Student: The target is a KANL3/Tex30 alpha/beta hydrolase-like domain-containing protein from Thiotrichales.

Target sequence: MSELLSPLSPPILIAGPAGQLEILVTSPQKVTHSNRPYAIICHPHPLYGGSMTNKVIYILATTFNQLGVGAVRFNFRGVGQSTGQFDHGQGETEDLLAVADWVKTQLKPTQLWLAGFSFGSYVALKGYEPVKAQRLLLVAPPIERFNLAAWQIGNIPTLIIQGGKDEIVSPLAVSQWVAIQPHRPQLCWLSEADHFFHGHLHELRQTIITTWGNQLS

Starting minibinder: MTELEKEIERDEKAREKLRELIIAVKEALSKTKPGSEEGKELEKLYDEVFAKAMRFSDEHNYELEDE

In silico complex, binder last:
């Protein structure tokens, strides 16, 4: 089992709602037999060049591995080796559910976490309840583009990370959105970061470690 | 200044211009009538610039070269 989860394993193909889905599973750097959380990571917009190889997605996956969490990256329908066509969030949420089912049956995690960047945050928001995720990480959630201003997150530990100089997602819109949340998600600002966190990827990693690392011991 | 440092500086200037372009197109789009032909054309331009900015950031990310 651990060799199937090694960082050297190639991506694999699983059955998905639009044919097949390409996934990549990477092992945590510290393995505990009694506590094996896995995080599923949703990539940015497929039509804007987003894929599981995006550098923000890479940072999320490798940071989870450093925290002792298994990381599951996958390509939405129509991206990489995943079949189908972009479906504006609905089909991509079905893709996420299929990946979650596979993870639950094959990897049997003790906890399931969900993370997303940009468009992937929107999919994570649509899917965290049916996935039954125990933690939610949203990076640069697209409040305006997907009309999320009134969307409320349920009773799930949530971390929201936002760049202060984001040219795509309004920092004000994110701040206002967080202010209406009934279960008080944690909002962390990277004041100098743009939408892509260019030049700030290590700061993004450190933010996750600082906020969630103490909660895992 | 080394050749790598000069390359990074040129890339950062290009990235800054792409950022300025995103902001400008987004502002222009906000001033169009919803559903208009001008709005549809500006939405396409916005999507294209966004996509180029994402690829540029991924391709020119020197922060991760040691990982």
């Amino acid at each position: 089992m651990s060799e199937l989860l090694s960082p050297l394993s190639p991506p694999i193909l699983i059955a998905g709602p639009a044919g097949q889905l390409e996934i990549l599973v990477t092992s945590p750097q510290k393995v505990t037999h009694s506590n094996r959380p896995y995080a599923i990571i949703c990539h940015p917009h497929p039509l804007y060049g987003g894929s599981m190889t995006n550098k923000v997605i890479y940072i999320l996956a490798t940071t989870f591995n450093q925290l002792g969490v298994g990381a599951v990256r996958f390509n939405f329908r129509g991206v990489g080796q995943s079949t189908g066509q972009f479906d504006h969030g609905q089909g991509e949420t079905e893709d996420l559910l299929a990946v979650a089912d596979w993870v639950k049956t094959q990897l049997k995690p003790t906890q399931l976490w969900l993370a997303g960047f940009s468009f992937g945050s929107y999919v994570a928001l649509k899917g965290y309840e049916p996935v039954k995720a125990q933690r939610l990480l949203l990076v640069a959630p697209p409040i305006e583009r997907f009309n999320l201003a009134a969307w409320q997150i349920g009773n799930i530990p949530t971390l929201i990370i936002q760049g202060g100089k984001d040219e795509i997602v309004s920092p004000l819109a994110v701040s206002q959105w967080v202010a209406i949340q009934p279960h008080r998600p944690q909002l962390c600002w990277l004041s100098e970061a743009d939408h892509f966190f260019h030049g700030h990827l290590h700061e993004l990693r450190q933010t996750i470690i600082t906020t969630w690392g103490n909660q895992l011991s | 200044m080394t050749e790598l440092e000069k390359e990074i500086e040129r890339d950062e200037k290009a990235r800054e211009k792409l950022r300025e372009l995103i902001i400008a197109v987004k502002e222009a789009l906000s001033k169009t009538k919803p559903g208009s032909e001008e709005g549809k054309e500006l939405e396409k331009l916005y999507d294209e610039v966004f996509a180029k900015a994402m690829r540029f950031s991924d391709e020119h990310n020197y922060e991760l070269e040691d990982e």

Tutor: All the structures and binding outcomes here are computed predictions, not measurements.

Student: The first step changes the binder's Phe50 to Gln, His60 to Asn and Leu64 to Met. Phe50 rests against target Tyr48, Ile168, His195 and Phe196, His60 grazes target His198, and Leu64 meets target Lys55, Tyr58, Ile59 and Leu201.

Tutor: It comes out behind in the prediction, so the starting design remains the template, our best so far. Gln50 hydrogen-bonds to target Tyr48 but leaves His195 and Phe196, while Met64 leaves Ile59 and Leu201. A polar amide may suit the largely hydrophobic patch around binder position 50 poorly.

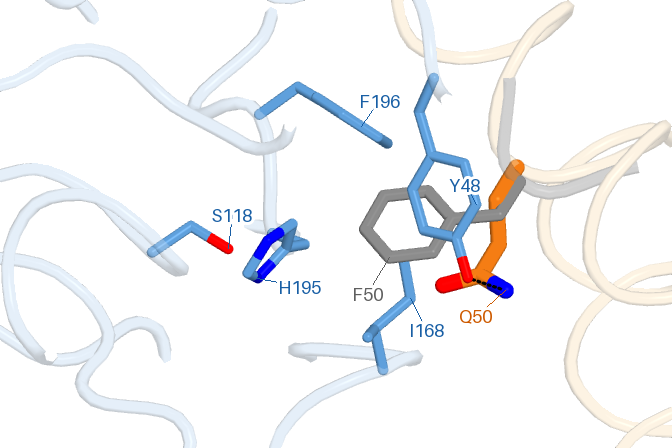
Phe50 to Gln, with the old side chain gray, the new one orange, and target Tyr48, Ile168, His195 and Phe196 blue. Only one of the repeated predictions is pictured each time, with dashes for its possible hydrogen bonds; the text follows the consensus of the predictions, so the two can differ.

Student: What about Arg15 to Tyr, Ile22 to Trp, Phe50 to Asp and Glu67 to Asp? Arg15 pairs with target Asp194, Ile22 touches target Glu167 and Ile168, and Glu67 reaches target Tyr58 and Arg205.

Tutor: That falls far behind, with no reliable placement of the binder. Burying a charge at position 50 could be costly, as could tryptophan's bulk.

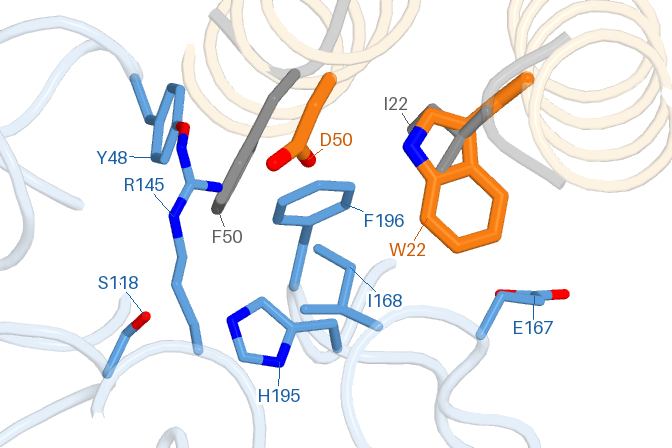
Phe50 to Asp and Ile22 to Trp, with target Tyr48, Glu167 and Ile168.

Student: Next come Lys26 to Tyr, Phe50 to Met, Asp58 to His and Glu67 to Gln. Lys26 hydrogen-bonds to the target backbone at Glu167 and Ile168, and Asp58 to target Asn54 and Lys55.

Tutor: The prediction puts it far behind and leaves the docking uncertain. Removing several charged hydrogen-bonding partners together may be too much.

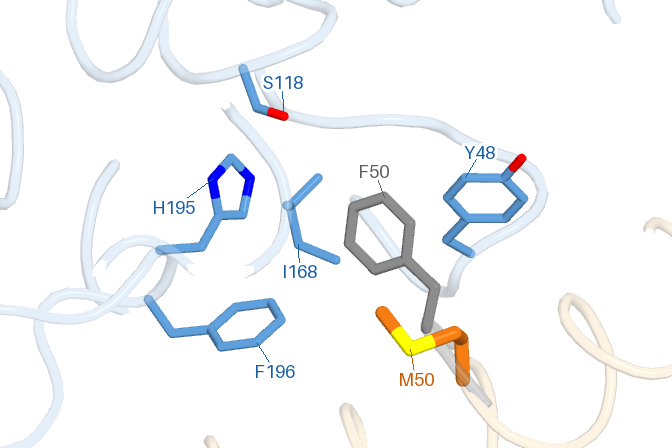
Phe50 to Met, overlaid on the template's pose, with target Tyr48 and Phe196.

Student: And Arg55 to Ala, Asp58 to Lys, Glu63 to Gly and Glu67 to Gln? Binder Arg55 brushes target Gly49, while Glu63 hydrogen-bonds to the target backbone from His200 to His202.

Tutor: It comes out far behind, and the binder shifts. Gly63 and Gln67 hold no lasting contact, and Lys58 only skims target Thr53 and Lys55. This positively charged part of the target probably favors the acids.

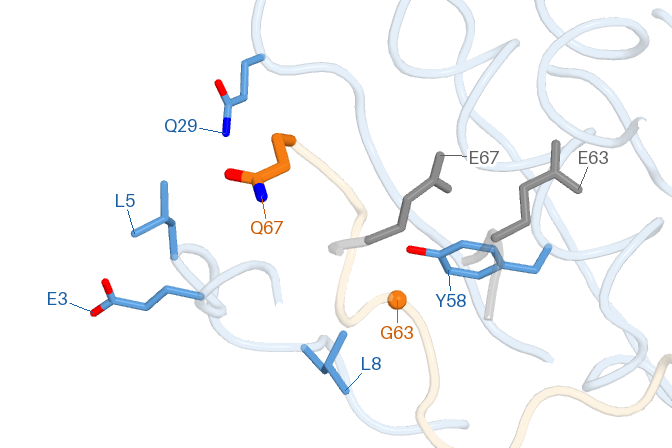
Glu63 to Gly and Glu67 to Gln, with the old binder overlaid on the new pose, and target Leu5, Gln29 and Tyr58.

Student: Suppose we take Arg15 to Ala, Phe50 to Leu and Leu64 to Met, altering the partners of target Asp194, Phe196 and Leu201.

Tutor: The prediction is about level, and the template stays. Leu50 keeps only target Tyr48 and Ile168, and Met64 disengages. Ala15 still touches target His198, while binder Arg19 takes over the Asp194 salt bridge, perhaps compensating. Leu50 gives up the same neighbors as Gln50, so those losses alone don't explain the first step.

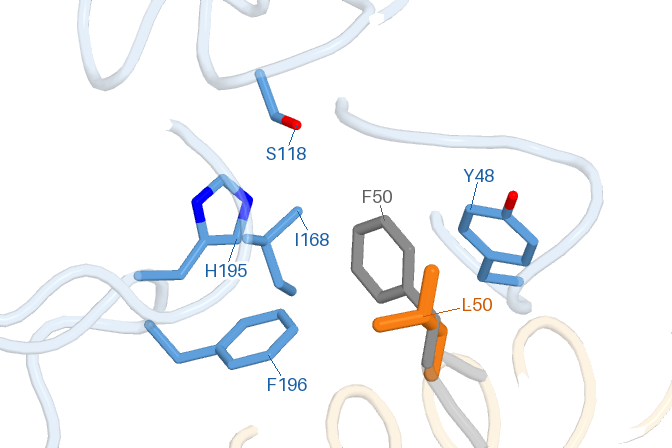
Phe50 to Leu, with target Tyr48, Ile168 and Phe196.

Student: How about Lys26 to Glu, Phe50 to His and Glu67 to Met, at the contacts with target Glu167, Phe196 and Arg205?

Tutor: Far behind, with no dependable model of the complex. Glutamate cannot replace lysine as a donor to backbone carbonyls, and methionine cannot form a salt bridge, so either might contribute.

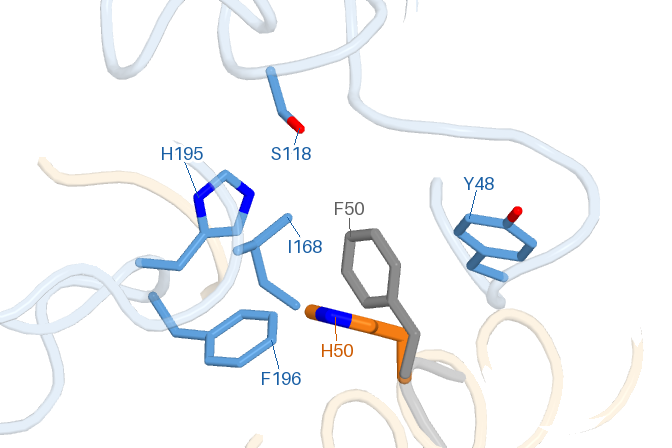
Phe50 to His, overlaid on the template's pose, with target Tyr48 and His195.

Student: Now Asp47 to Asn, Ala51 to Phe, Asp58 to Glu and Glu67 to Met. Asp47 and Ala51 both touch target Tyr48, and Asp47 pairs with target Arg145.

Tutor: This lands far behind in the prediction, its binding position unresolved. A ring may not fit where alanine sits, though the lost charges could also matter.

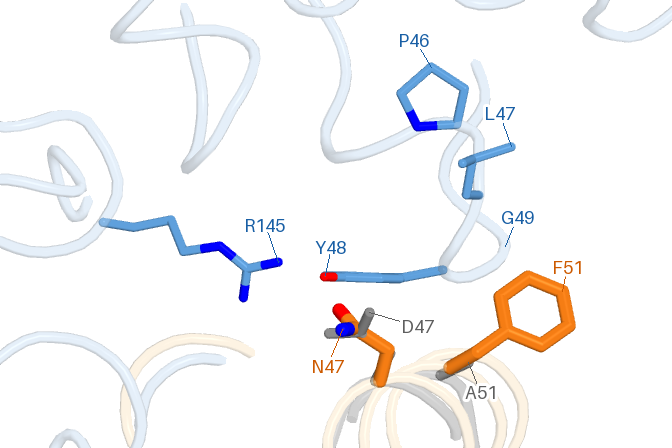
Asp47 to Asn and Ala51 to Phe, overlaid on the template's pose, with target Tyr48 and Arg145.

Student: What of Arg19 to Lys, Ile22 to Ala and His60 to Phe? Arg19 hydrogen-bonds to the backbone of target Lys165 and pairs with target Glu167, which Ile22 also touches.

Tutor: It comes out far behind, without a trustworthy arrangement. Lysine's fewer hydrogen-bonding options and alanine's small size may loosen the first helix's hold on that target loop.

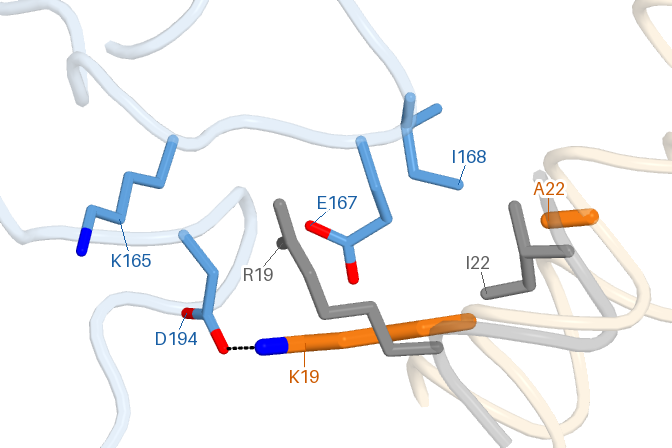
Arg19 to Lys and Ile22 to Ala, with target Lys165, Glu167 and Ile168.

Student: Then Glu12 to Asp, Phe50 to Pro, Ala51 to Phe and Glu67 to Gly? Glu12 hydrogen-bonds to target His198.

Tutor: The prediction places it far behind, and no convincing complex emerges. Proline lacks the backbone hydrogen a helix needs, so it may distort the binder's second helix.

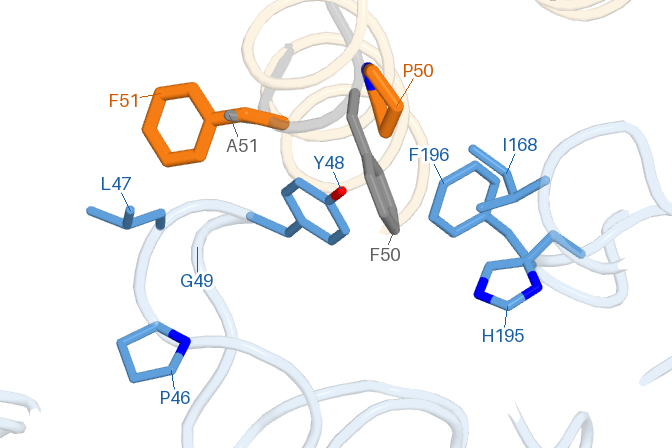
Phe50 to Pro and Ala51 to Phe, with target Tyr48 and Phe196.

Student: Consider Glu12 to Ser, Tyr46 to His and Ala51 to Tyr. Tyr46 lightly touches target Arg145 and Ile168.

Tutor: Far behind again, with the docking in doubt. Every variant with a ring at position 51 fares badly, suggesting crowding against target Tyr48, though none isolates that substitution.

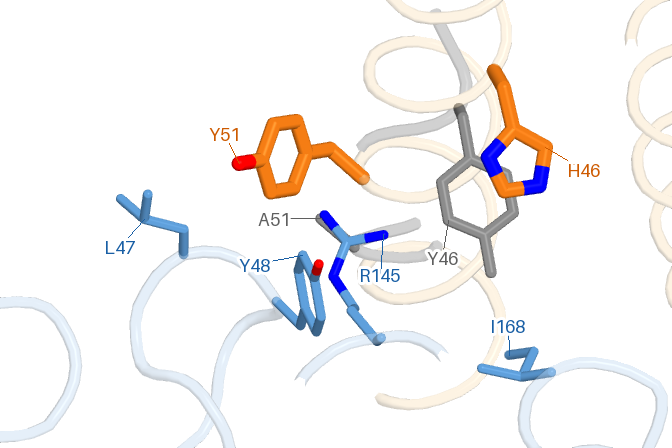
Ala51 to Tyr and Tyr46 to His, with target Tyr48, Arg145 and Ile168.

Student: And Lys26 to Met, Asp47 to Arg and Phe50 to Met, at the contacts with target Glu167, Arg145 and Tyr48?

Tutor: That ends up far behind, with no secure placement. Arg47 might repel target Arg145, and Met26 cannot supply lysine's hydrogen bonds.

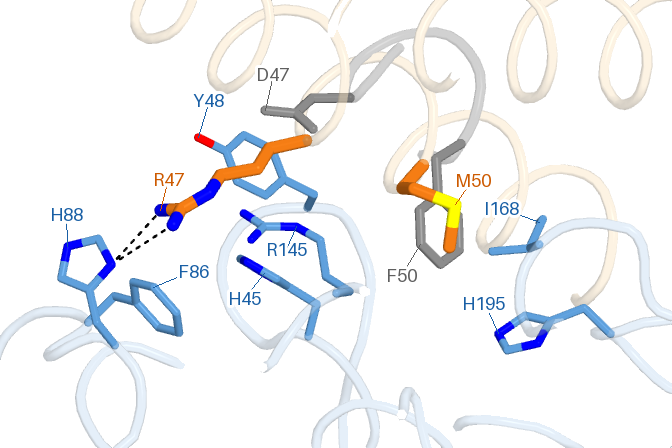
Phe50 to Met and Asp47 to Arg, with target Tyr48 and Arg145.

Student: Next are Arg15 to Leu, Phe50 to Tyr and Asn61 to Asp. Besides its salt bridge, Arg15 touches target His198, and Asn61 lies against target Lys55.

Tutor: It comes out ahead in the prediction, and all three substitutions enter the template. Tyr50 keeps phenylalanine's neighbors and adds a hydrogen bond to target His195. Asp61 pairs with target Lys55 and hydrogen-bonds to the Gly199 backbone. Leu15 stays against target His198, while binder Arg19 switches its salt bridge from Glu167 to Asp194. Adding polar bonds while preserving packing probably helps, but the credit is shared.

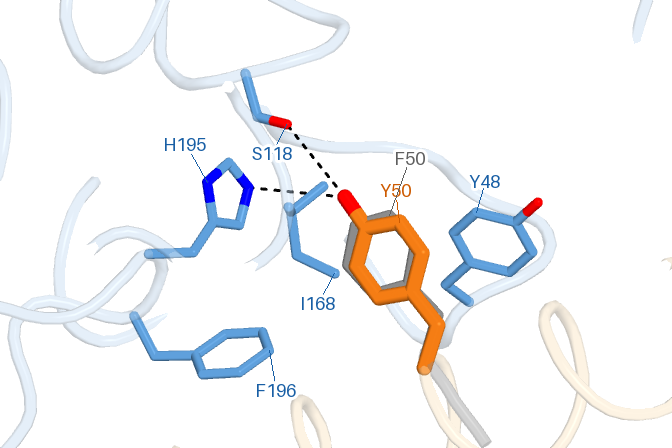
Phe50 to Tyr, with target Tyr48, His195 and Phe196.

Student: From there, what about Ala53 to Lys, Met54 to Tyr and Arg55 to Lys? Ala53 touches target Phe196, Met54 meets target Pro44, Tyr48 and Phe196, and Arg55 skims target Gly49.

Tutor: The prediction is essentially unchanged, so the template stands. Lys53 forms salt bridges with target Glu167 and Asp194, and Tyr54 adds a hydrogen bond to target Asn54. The contacts don't explain why this brings no gain.

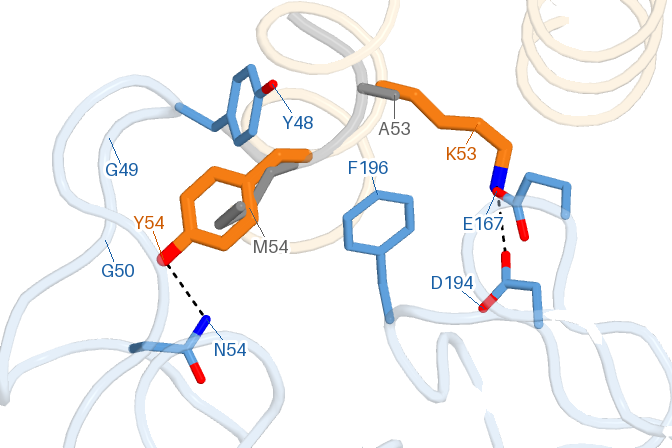
Met54 to Tyr and Ala53 to Lys, with target Asn54, Glu167 and Asp194.

Student: How about Glu12 to Arg, Ile22 to Val, Tyr46 to Arg and Ala51 to Ser? The old residues touch target His198, Glu167, Ile168 and Tyr48, respectively.

Tutor: It drops far behind. Val22 and Ser51 keep their neighbors, but Arg12 loses target His198, and Arg46 sits near target Arg145, where repulsion is plausible. Binder Asp61 also loses its salt bridge.

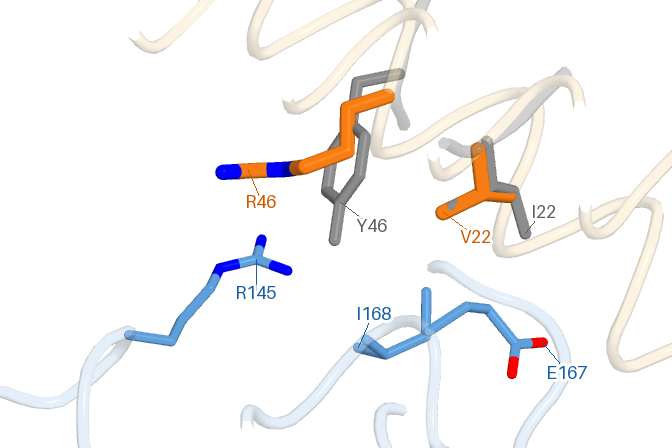
Ile22 to Val and Tyr46 to Arg, with target Arg145, Glu167 and Ile168.

Student: Now Glu12 to Asn, Leu18 to Met, Tyr46 to Phe and Ala53 to Lys. Leu18 has no steady target partner, and Tyr46 only brushes target Ile168.

Tutor: This comes out ahead, and all four join the template. Phe46 settles against target Ile168, Lys53 bridges target Glu167 and Asp194, and binder Arg19 returns to Lys165 and Glu167. Asn12 just grazes target His198, and Met18 stays clear. Better hydrophobic packing may help, and since Lys53 appeared earlier without a gain, it cannot take the credit alone.

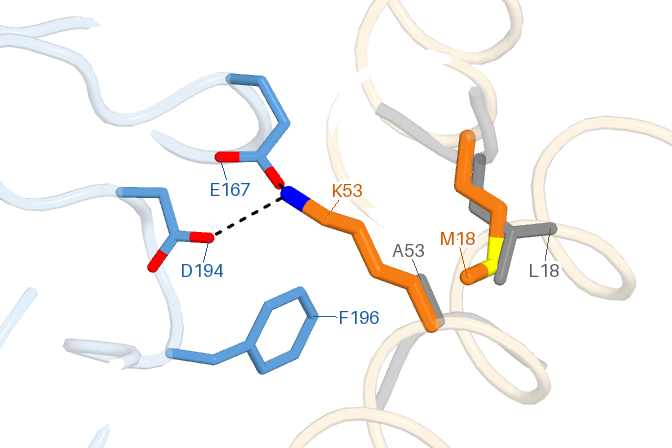
Ala53 to Lys and Leu18 to Met, with target Glu167, Asp194 and Phe196.

Student: What about Arg19 to Leu, Leu64 to Glu and Glu67 to Tyr? Leu64 now lies against target Lys55, Tyr58 and Leu201, and Glu67 bonds with target His202 and Arg205.

Tutor: The prediction has it far behind. Glu64 takes over the salt bridge to target Arg205 but leaves Lys55 and Tyr58, while Tyr67 still hydrogen-bonds to His202. Leu19 touches target Glu167 without arginine's polar bonds. Losing those, or putting charge beside target Leu201, may outweigh the new contacts.

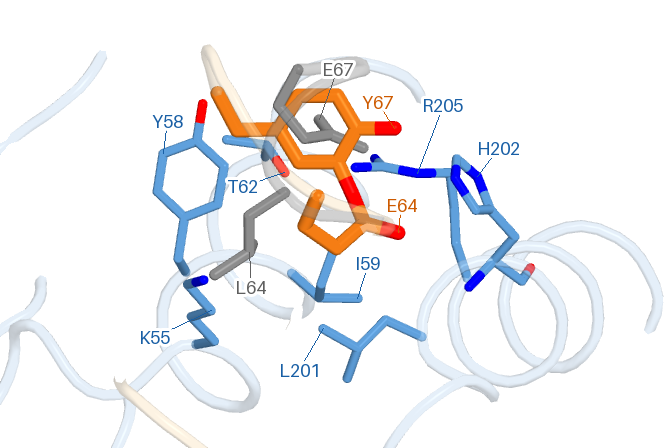
Leu64 to Glu and Glu67 to Tyr, with target Tyr58, His202 and Arg205.

Student: And Ile23 to Ser, Phe46 to Leu, Tyr50 to Trp and Asp61 to Glu? Ile23 brushes target Glu167, Phe46 meets Ile168, Tyr50 now hydrogen-bonds to target Ser118 and His195, and Asp61 pairs with target Lys55.

Tutor: It comes out far behind. Trp50 keeps the packing but loses the hydrogen bonds, Glu61 loses the salt bridge, and Ser23 and Leu46 lack steady partners. These sites seem to need precise reach as well as suitable chemistry.

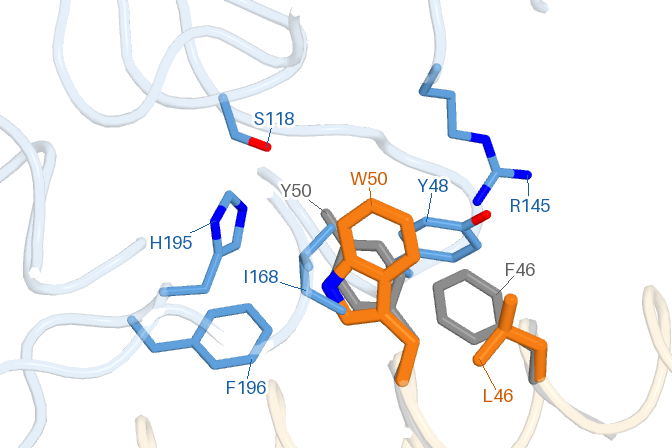
Tyr50 to Trp and Phe46 to Leu, with target Ser118, Ile168 and His195.

Student: Which design is best overall?

Tutor: The template carrying Asn12, Leu15, Met18, Phe46, Tyr50, Lys53 and Asp61. It comes out ahead of the start, with a confidently predicted interface.

Final sequence: MTELEKEIERDNKALEKMRELIIAVKEALSKTKPGSEEGKELEKLFDEVYAKKMRFSDEHDYELEDE

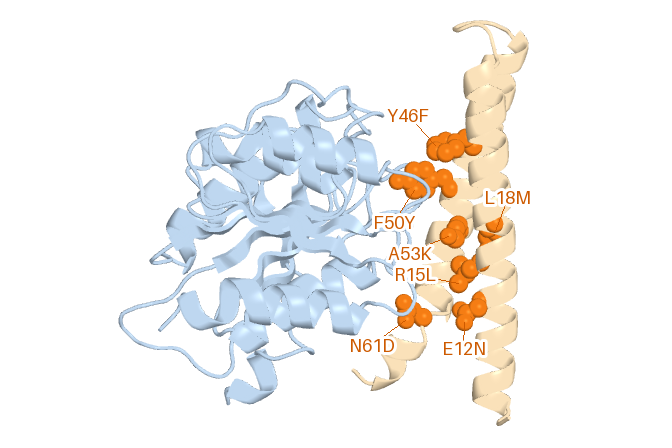
The final complex, with the target pale blue, the binder pale orange and side chains differing from the start as orange spheres.

Student: So what does this target want?

Tutor: Substitutions come in groups, so single preferences are inferences. The predictions favor tyrosine at binder position 50, among target Tyr48, Ile168, His195 and Phe196, flanked by hydrophobic Ile22, Phe46 and Met54 and a small Ala51. They favor positive binder residues at 19, 26 and 53, around target Glu167 and Asp194. Acids suit binder positions 58, 61, 63 and 67, facing target Lys55, the Gly199 to His202 backbone and Arg205, with leucine at 64. They disfavor charge or proline at 50, rings at 51, positive residues near target Arg145, and stripping the acids from the binder's tail.